The target is a DUF971 family protein from Balneolaceae.

Target sequence: MSQDLHPASIEVSNGEGILEIDWSDGHHSEYSLFGLRKNCPCVLCRGGHGNMNTFDRSLFFVEPTQHVEIEDIKQVGNHAIKIFWNDGHSNGMYQWESLRELCPCKQCYPEQE

Starting minibinder sequence: QKNHMNRGKFSPREKRKVAFDDRVWDLLMDFKRKNPGISDYDHDMMEEISMEGAEIAFEAGKPKEYYDMLERILKRLQ

The predicted pose of the binder on its target:
């Protein structure tokens, strides 16, 4: 019997500039909003053919160069959320698998300093 | 300000929207599986456009019409 990985809860704090996920497997993820915005998975944000499917978790540790807030989050089916950003961007579907791959915690991303 | 999402407390309308999105997504994933020669960029573009269209159709009260149209289009592209 397999269990599908999915969020049990998602919390956003625009004041702290973070989004948190408690996952169905018990894992906890914390993402800076700046890092999420810079890792938006949509075609427009990932650039041309040579840049598709590249995520950069180091961006979660960069001092923000722009003010980033989440205006709204809508669930897309049972596999993703769409994030509506304060700069008007809303093109990215953040799939559960992508969010988990992006997790910047020490366990998931041991190369961080 | 915090924004919280709890998967166990959807209204009937929200449940129908989630189910509709899933059906549309399943069409797209079936197409992707059957068409591995199409680039990741083109698949991503098709998915973004299709899910945006699904949202618009649901808000307009026409989810079935959209699904039937999308299914026909995808079959013609195979």
């Amino acid at each position: 019997m397999s269990q599908d990985l999915h969020p049990a809860s998602i919390e956003v704090s625009n004041g702290e500039g973070i989004l948190e996920i408690d996952w169905s497997d018990g894992h906890h993820s914390e993402y800076s909003l700046f890092g999420l915005r810079k890792n938006c998975p949509c075609v427009l944000c990932r650039g041309g053919h040579g840049n598709m499917n590249t995520f950069d978790r180091s961006l979660f540790f960069v001092e923000p160069t722009q003010h980033v807030e989440i205006e709204d989050i809508k669930q897309v089916g049972n596999h993703a959320i769409k994030i509506f950003w304060n700069d008007g961007h809303s093109n990215g579907m953040y799939q559960w698998e992508s969010l988990r791959e992006l997790c910047p915690c020490k366990q998931c991303y041991p190369e961080q300093e | 300000q915090k924004n919280h999402m709890n998967r166990g407390k959807f209204s009937p309308r929200e449940k129908r929207k989630v189910a509709f999105d899933d059906r549309v997504w399943d069409l797209l994933m079936d197409f992707k599986r059957k068409n591995p020669g199409i680039s990741d960029y083109d698949h991503d573009m098709m998915e973004e456009i299709s899910m945006e269209g699904a949202e618009i159709a649901f808000e307009a009260g026409k989810p079935k019409e959209y699904y039937d149209m999308l299914e026909r289009i995808l079959k013609r592209l195979q």

Every structure and binding outcome here comes from computation, not from experiment.

## Design 1

Q: Is D21S with M45F and E48R a predicted upgrade over the starting binder, our first parent?

A: No, it's a large downgrade. In the parent, D21 and E48 hydrogen-bond to the backbones of target G77 and V43, respectively, and M45 rests against V43. The variant has no reliable pose, so blaming lost hydrogen bonds is only an inference.

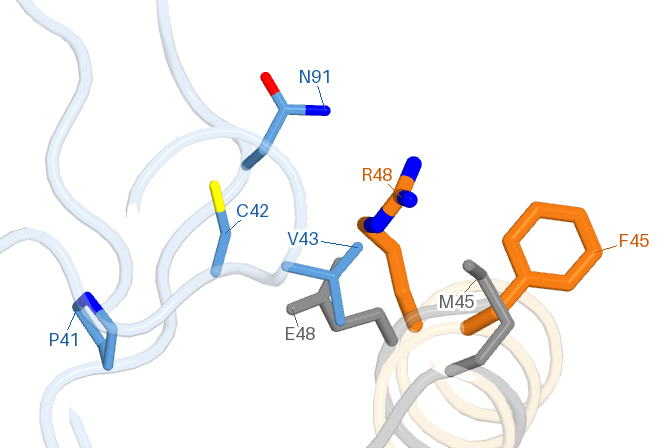
E48R and M45F near target C42 and V43, with old side chains gray, new ones orange and target residues blue. Throughout, dashed lines are the polar contacts of just the one model drawn; the text follows the consensus of the predictions, so the two can differ.

## Design 2

Q: Say whether Y41V, E48K and M51F raise predicted binding.

A: They don't; they lower it. The parent's Y41 and E48 both touch target V43, while its M51 meets target M93. Reversing the charge at 48 may hurt, but the variant cannot be placed with confidence.

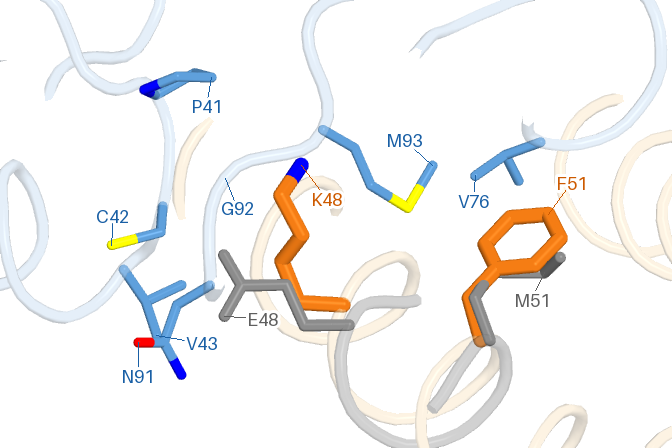
E48K and M51F near target V43, V76 and M93.

## Design 3

Q: Does the H4D and V18T variant represent an improvement in modelled binding?

A: No; it is neither better nor worse, so the parent stays. T18 keeps valine's contact with target G77. D4 loses histidine's packing against target E11, and backbone hydrogen bonds to target I10 and V12 disappear. The contacts don't explain why this costs so little.

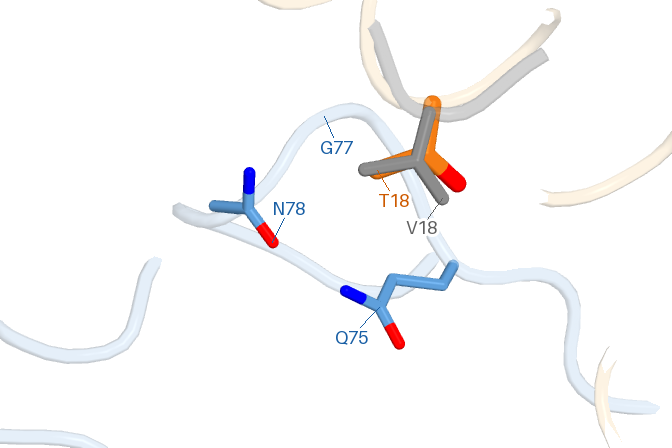
V18T beside target Q75, G77 and N78.

## Design 4

Q: Hypothetically, would N3R and K17F make binding worse or better?

A: Far worse, by prediction. The parent's N3 pairs its backbone with target V12, while its K17 only grazes target Q75. No dependable pose emerges, leaving the cause unclear.

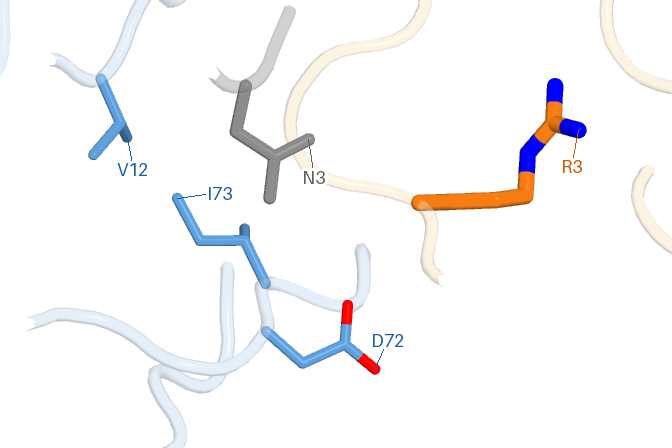
N3R, overlaid on the parent's pose, near target V12, D72 and I73.

## Design 5

Q: Are D22Y, D44A and M51Q an expected upgrade for binding?

A: No, they're a steep downgrade. The parent's D22 hydrogen-bonds to target N78, its M51 touches target M93, and its D44 makes little contact. Tyrosine may be too bulky beside the target loop, though the variant's placement is uncertain.

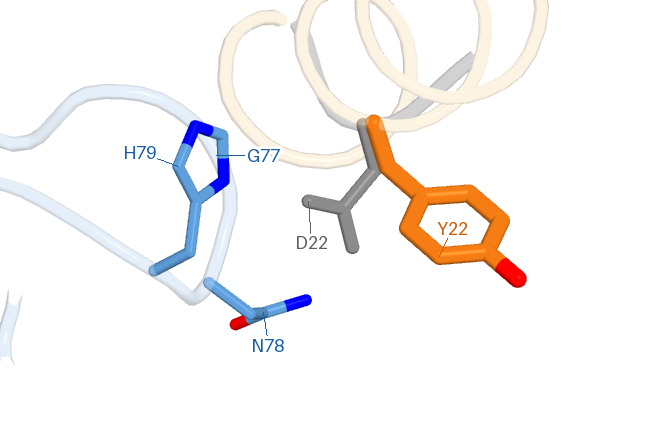
D22Y, overlaid on the parent's pose, beside target G77, N78 and H79.

## Design 6

Q: Say whether V18L and D22N raise computed binding.

A: They do, and this design becomes the parent. On the first helix, the longer L18 reaches target Q75 as well as G77. N22 keeps the hydrogen bond to the backbone of target N78 but loses the one to its side chain. Added packing or removal of a charge could be responsible, as could new hydrogen bonds from binder R7 to target H6 and binder E47 to target Q95.

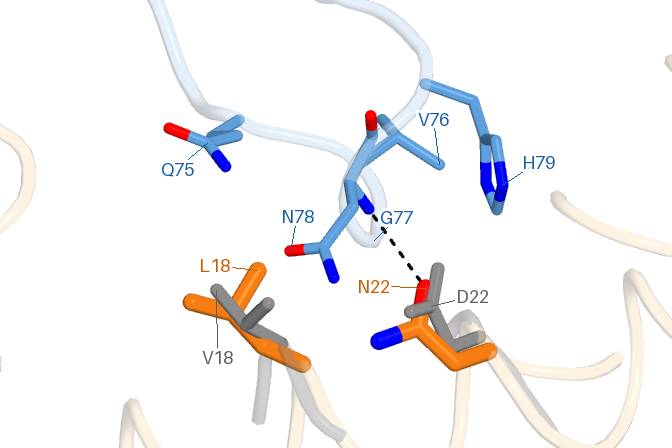
D22N and V18L along target Q75, G77 and N78.

## Design 7

Q: Does N3E with E48V represent a predicted improvement?

A: No, a regression. E3 retains the backbone bond to target V12, which needs no particular side chain. V48 loses the packing against target C42 and V43 and cannot hydrogen-bond as glutamate does, making it the likelier cause.

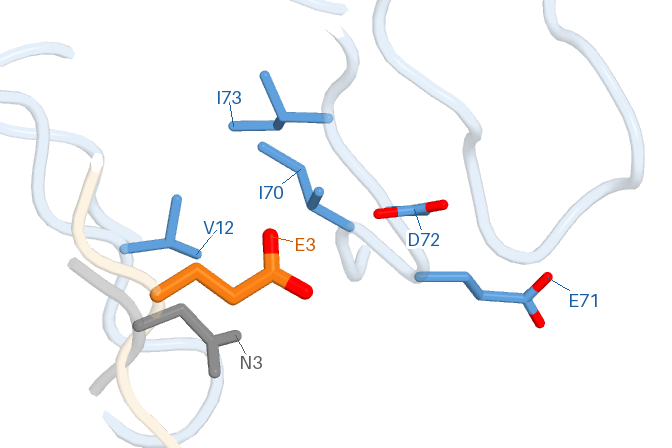
N3E near target V12, D72 and I73.

## Design 8

Q: Would M5W, R7Q and W25Q make this binder worse or better?

A: Much worse, the prediction says, with no trustworthy pose. The parent's M5 lies against target I10 and I81, its R7 bonds to target H6, and its W25 spans target H79, M93 and Q95. Crowding at 5 and losing the broad ring at 25 are both plausible causes.

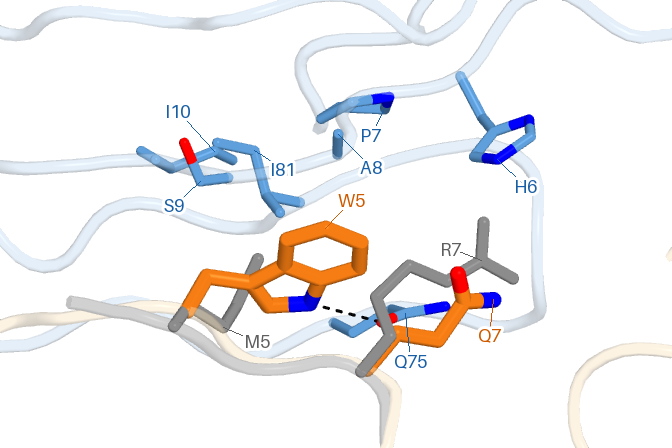
M5W and R7Q near target H6, I10 and I81.

## Design 9

Q: Is Q1Y with N22H and E47L a modelled upgrade over the parent?

A: No, it's a major downgrade. The parent's Q1 hardly engages the target, whereas its N22 and E47 hydrogen-bond to target N78 and Q95, respectively. A ring at 22 may again fit poorly, but no firm pose confirms this.

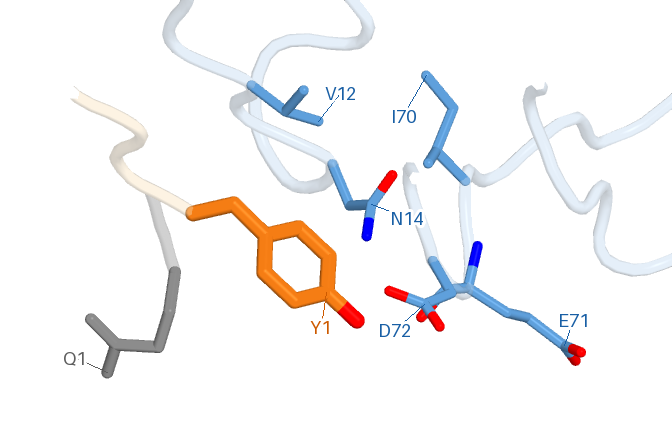
Q1Y, overlaid on the parent's pose, near target V12 and N14.

## Design 10

Q: Say whether M5S and L18H raise expected binding.

A: They don't; they lower it sharply. In the parent, M5 contacts target I10 and I81, and L18 contacts target Q75 and G77. Neither polar replacement holds a lasting contact, the binder shifts, and its backbone pairing with target I10 and V12 is lost. Hydrophobic packing at one or both positions probably steadies the pose.

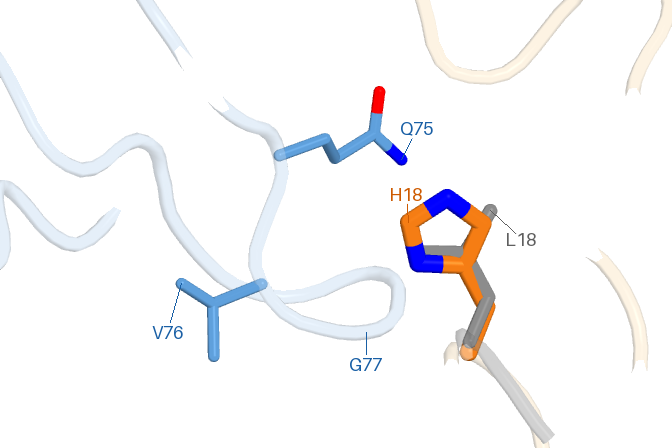
L18H beside target Q75, V76 and G77.

## Design 11

Q: Does the R7F and E47M variant represent an improvement in predicted binding?

A: Yes, a large one, and it becomes the parent. Where R7 engages only target H6, F7 settles against target P7, A8, S9, I10, Q75 and W96, and pairs its backbone with A8. M47 trades a hydrogen bond to target Q95 for packing against M93. The aromatic ring's fit in a partly hydrophobic pocket looks like the main gain, although neither mutation is tested alone.

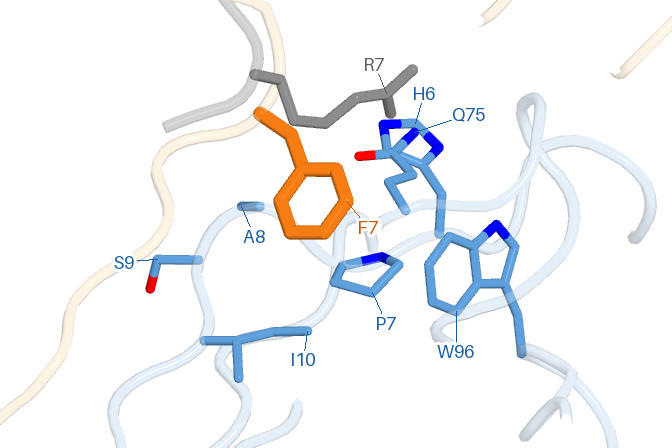
R7F among target H6, A8, I10 and W96.

## Design 12

Q: Hypothetically, would Q1D, L18N and W25T leave binding worse or better?

A: Far worse, as modelled, with no clear placement. The parent's Q1 is peripheral, but its L18 covers target Q75 and G77, and its W25 covers target V76, H79, M93 and Q95. Small polar side chains probably cannot replace that surface.

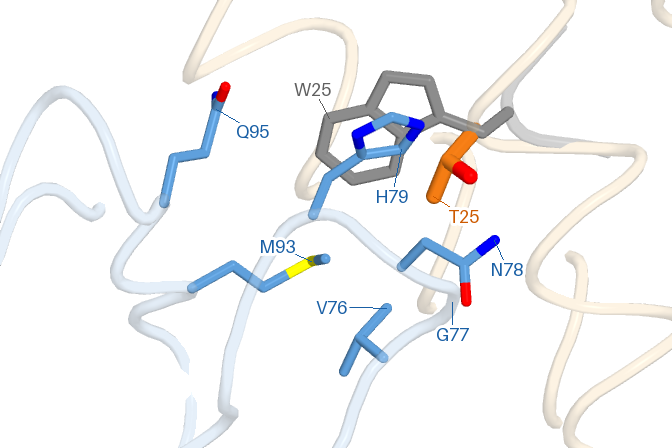
W25T facing target V76, H79, M93 and Q95.

## Design 13

Q: Are Y41E, E48D and I73V a computed upgrade for binding?

A: No, they're a downgrade. E41 gains a hydrogen bond to the backbone of target H49 but leaves V43. D48 keeps its charge yet loses the bond to target V43, suggesting that glutamate's extra length matters. Binder position 73 makes no lasting contact either way.

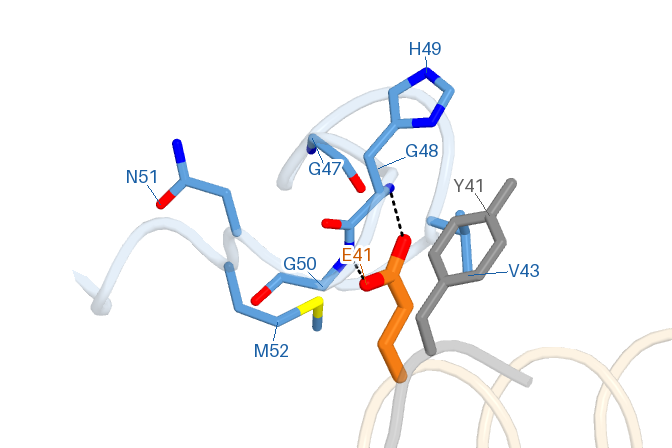
Y41E near target V43, H49 and M52.

## Design 14

Q: Say whether F10L, D44Q and M51F raise predicted binding.

A: They don't; it is about flat, and the parent stays. Q44 exchanges a salt bridge with target R46 for packing against V43 and M52. F51 touches target V76 and M93 just as methionine does, and L10 loses a faint contact with target Q75. Gains and losses may cancel.

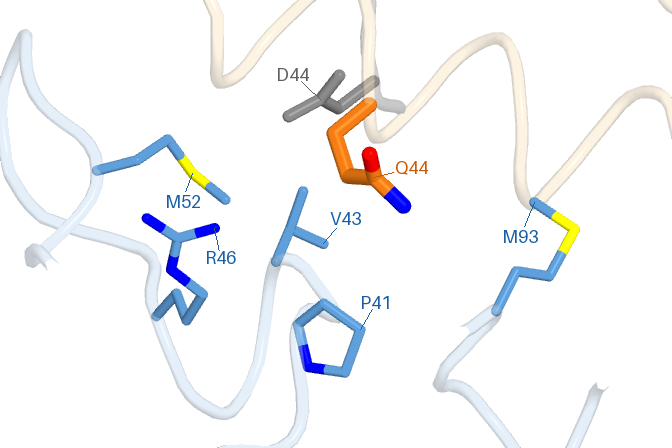
D44Q near target V43, R46 and M52.

## Design 15

Q: Does K2P with F10Q and D44Q represent a modelled improvement?

A: Yes, an improvement, and it becomes the parent. P2 gives up lysine's contacts, including a salt bridge with target E11, while Q10 only brushes target Q75. Q44 repeats its exchange from design 14, and binder M5 regains packing against target I10. Proline might stiffen the binder's terminal loop, but the contacts don't clearly explain the gain.

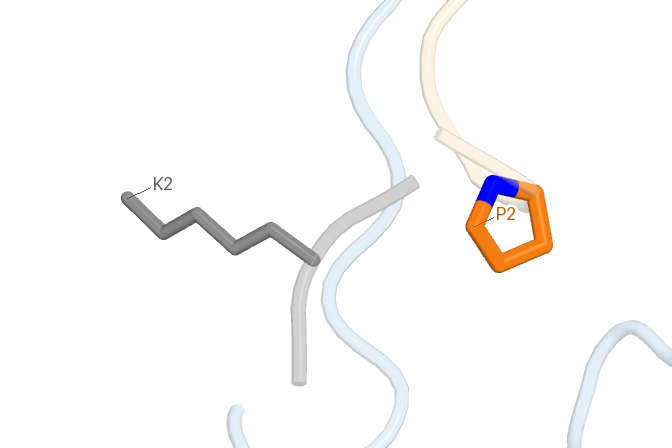
K2P, with the old binder overlaid on the new pose and no target residue near enough to draw.

## Design 16

Q: Would Y41R and E48I make the binder worse or better?

A: Much worse, by prediction. R41 keeps contact with target V43 but loses G47 and M52. I48 gives up target C42 and V43, including the hydrogen bond, and binder Q44 loses its packing too. A new salt bridge from binder E52 to target K82 apparently cannot compensate.

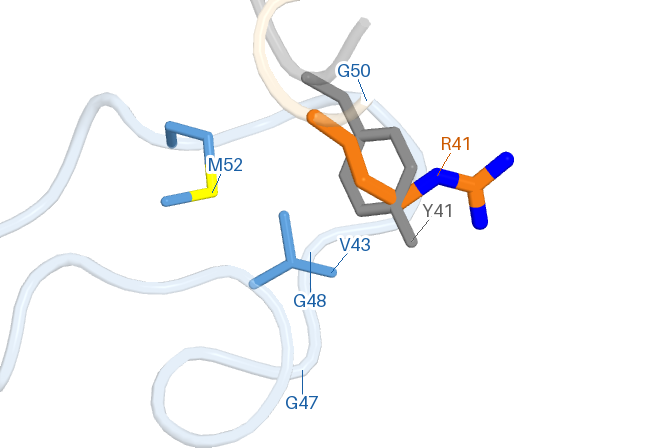
Y41R near target V43, G47 and M52.

## What the target wants

The best design overall is design 15, predicted to bind far better than the start. It carries K2P, R7F, F10Q, V18L, D22N, D44Q and E47M.

Final sequence: QPNHMNFGKQSPREKRKLAFDNRVWDLLMDFKRKNPGISDYDHQMMMEISMEGAEIAFEAGKPKEYYDMLERILKRLQ

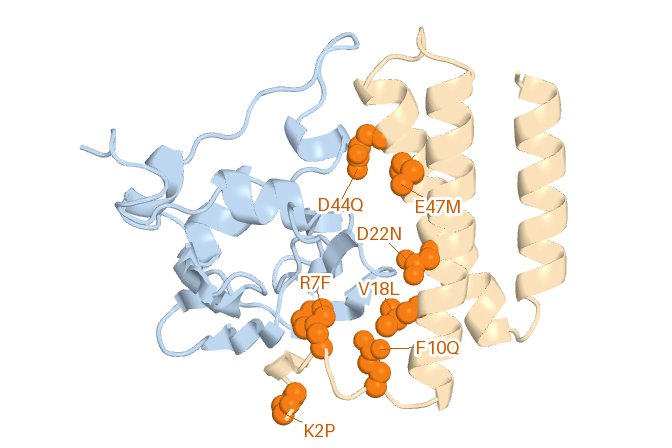
The final complex, with the target pale blue, the binder pale orange and side chains that differ from the start as orange spheres.

Near the binder's N-terminus, the predictions favor backbone pairing with target A8, I10 and V12, supported by methionine at 5 and phenylalanine at 7. On the first helix, they favor leucine at 18, compact hydrogen-bonding residues at 21 and 22 against target G77 and N78, and tryptophan at 25 across target H79 and M93. On the second helix, they favor tyrosine at 41, glutamine at 44, methionine at 45 and glutamate at 48 around target V43, plus a hydrophobic residue at 51.

The clearest thing to avoid is replacing binder E48: every design that shortens it, reverses its charge or makes it hydrophobic has weaker predicted binding. Designs with rings at 22, smaller polar residues at 25, or serine or tryptophan at 5 also fare poorly. Because mutations always come in groups, each single-position preference remains an inference.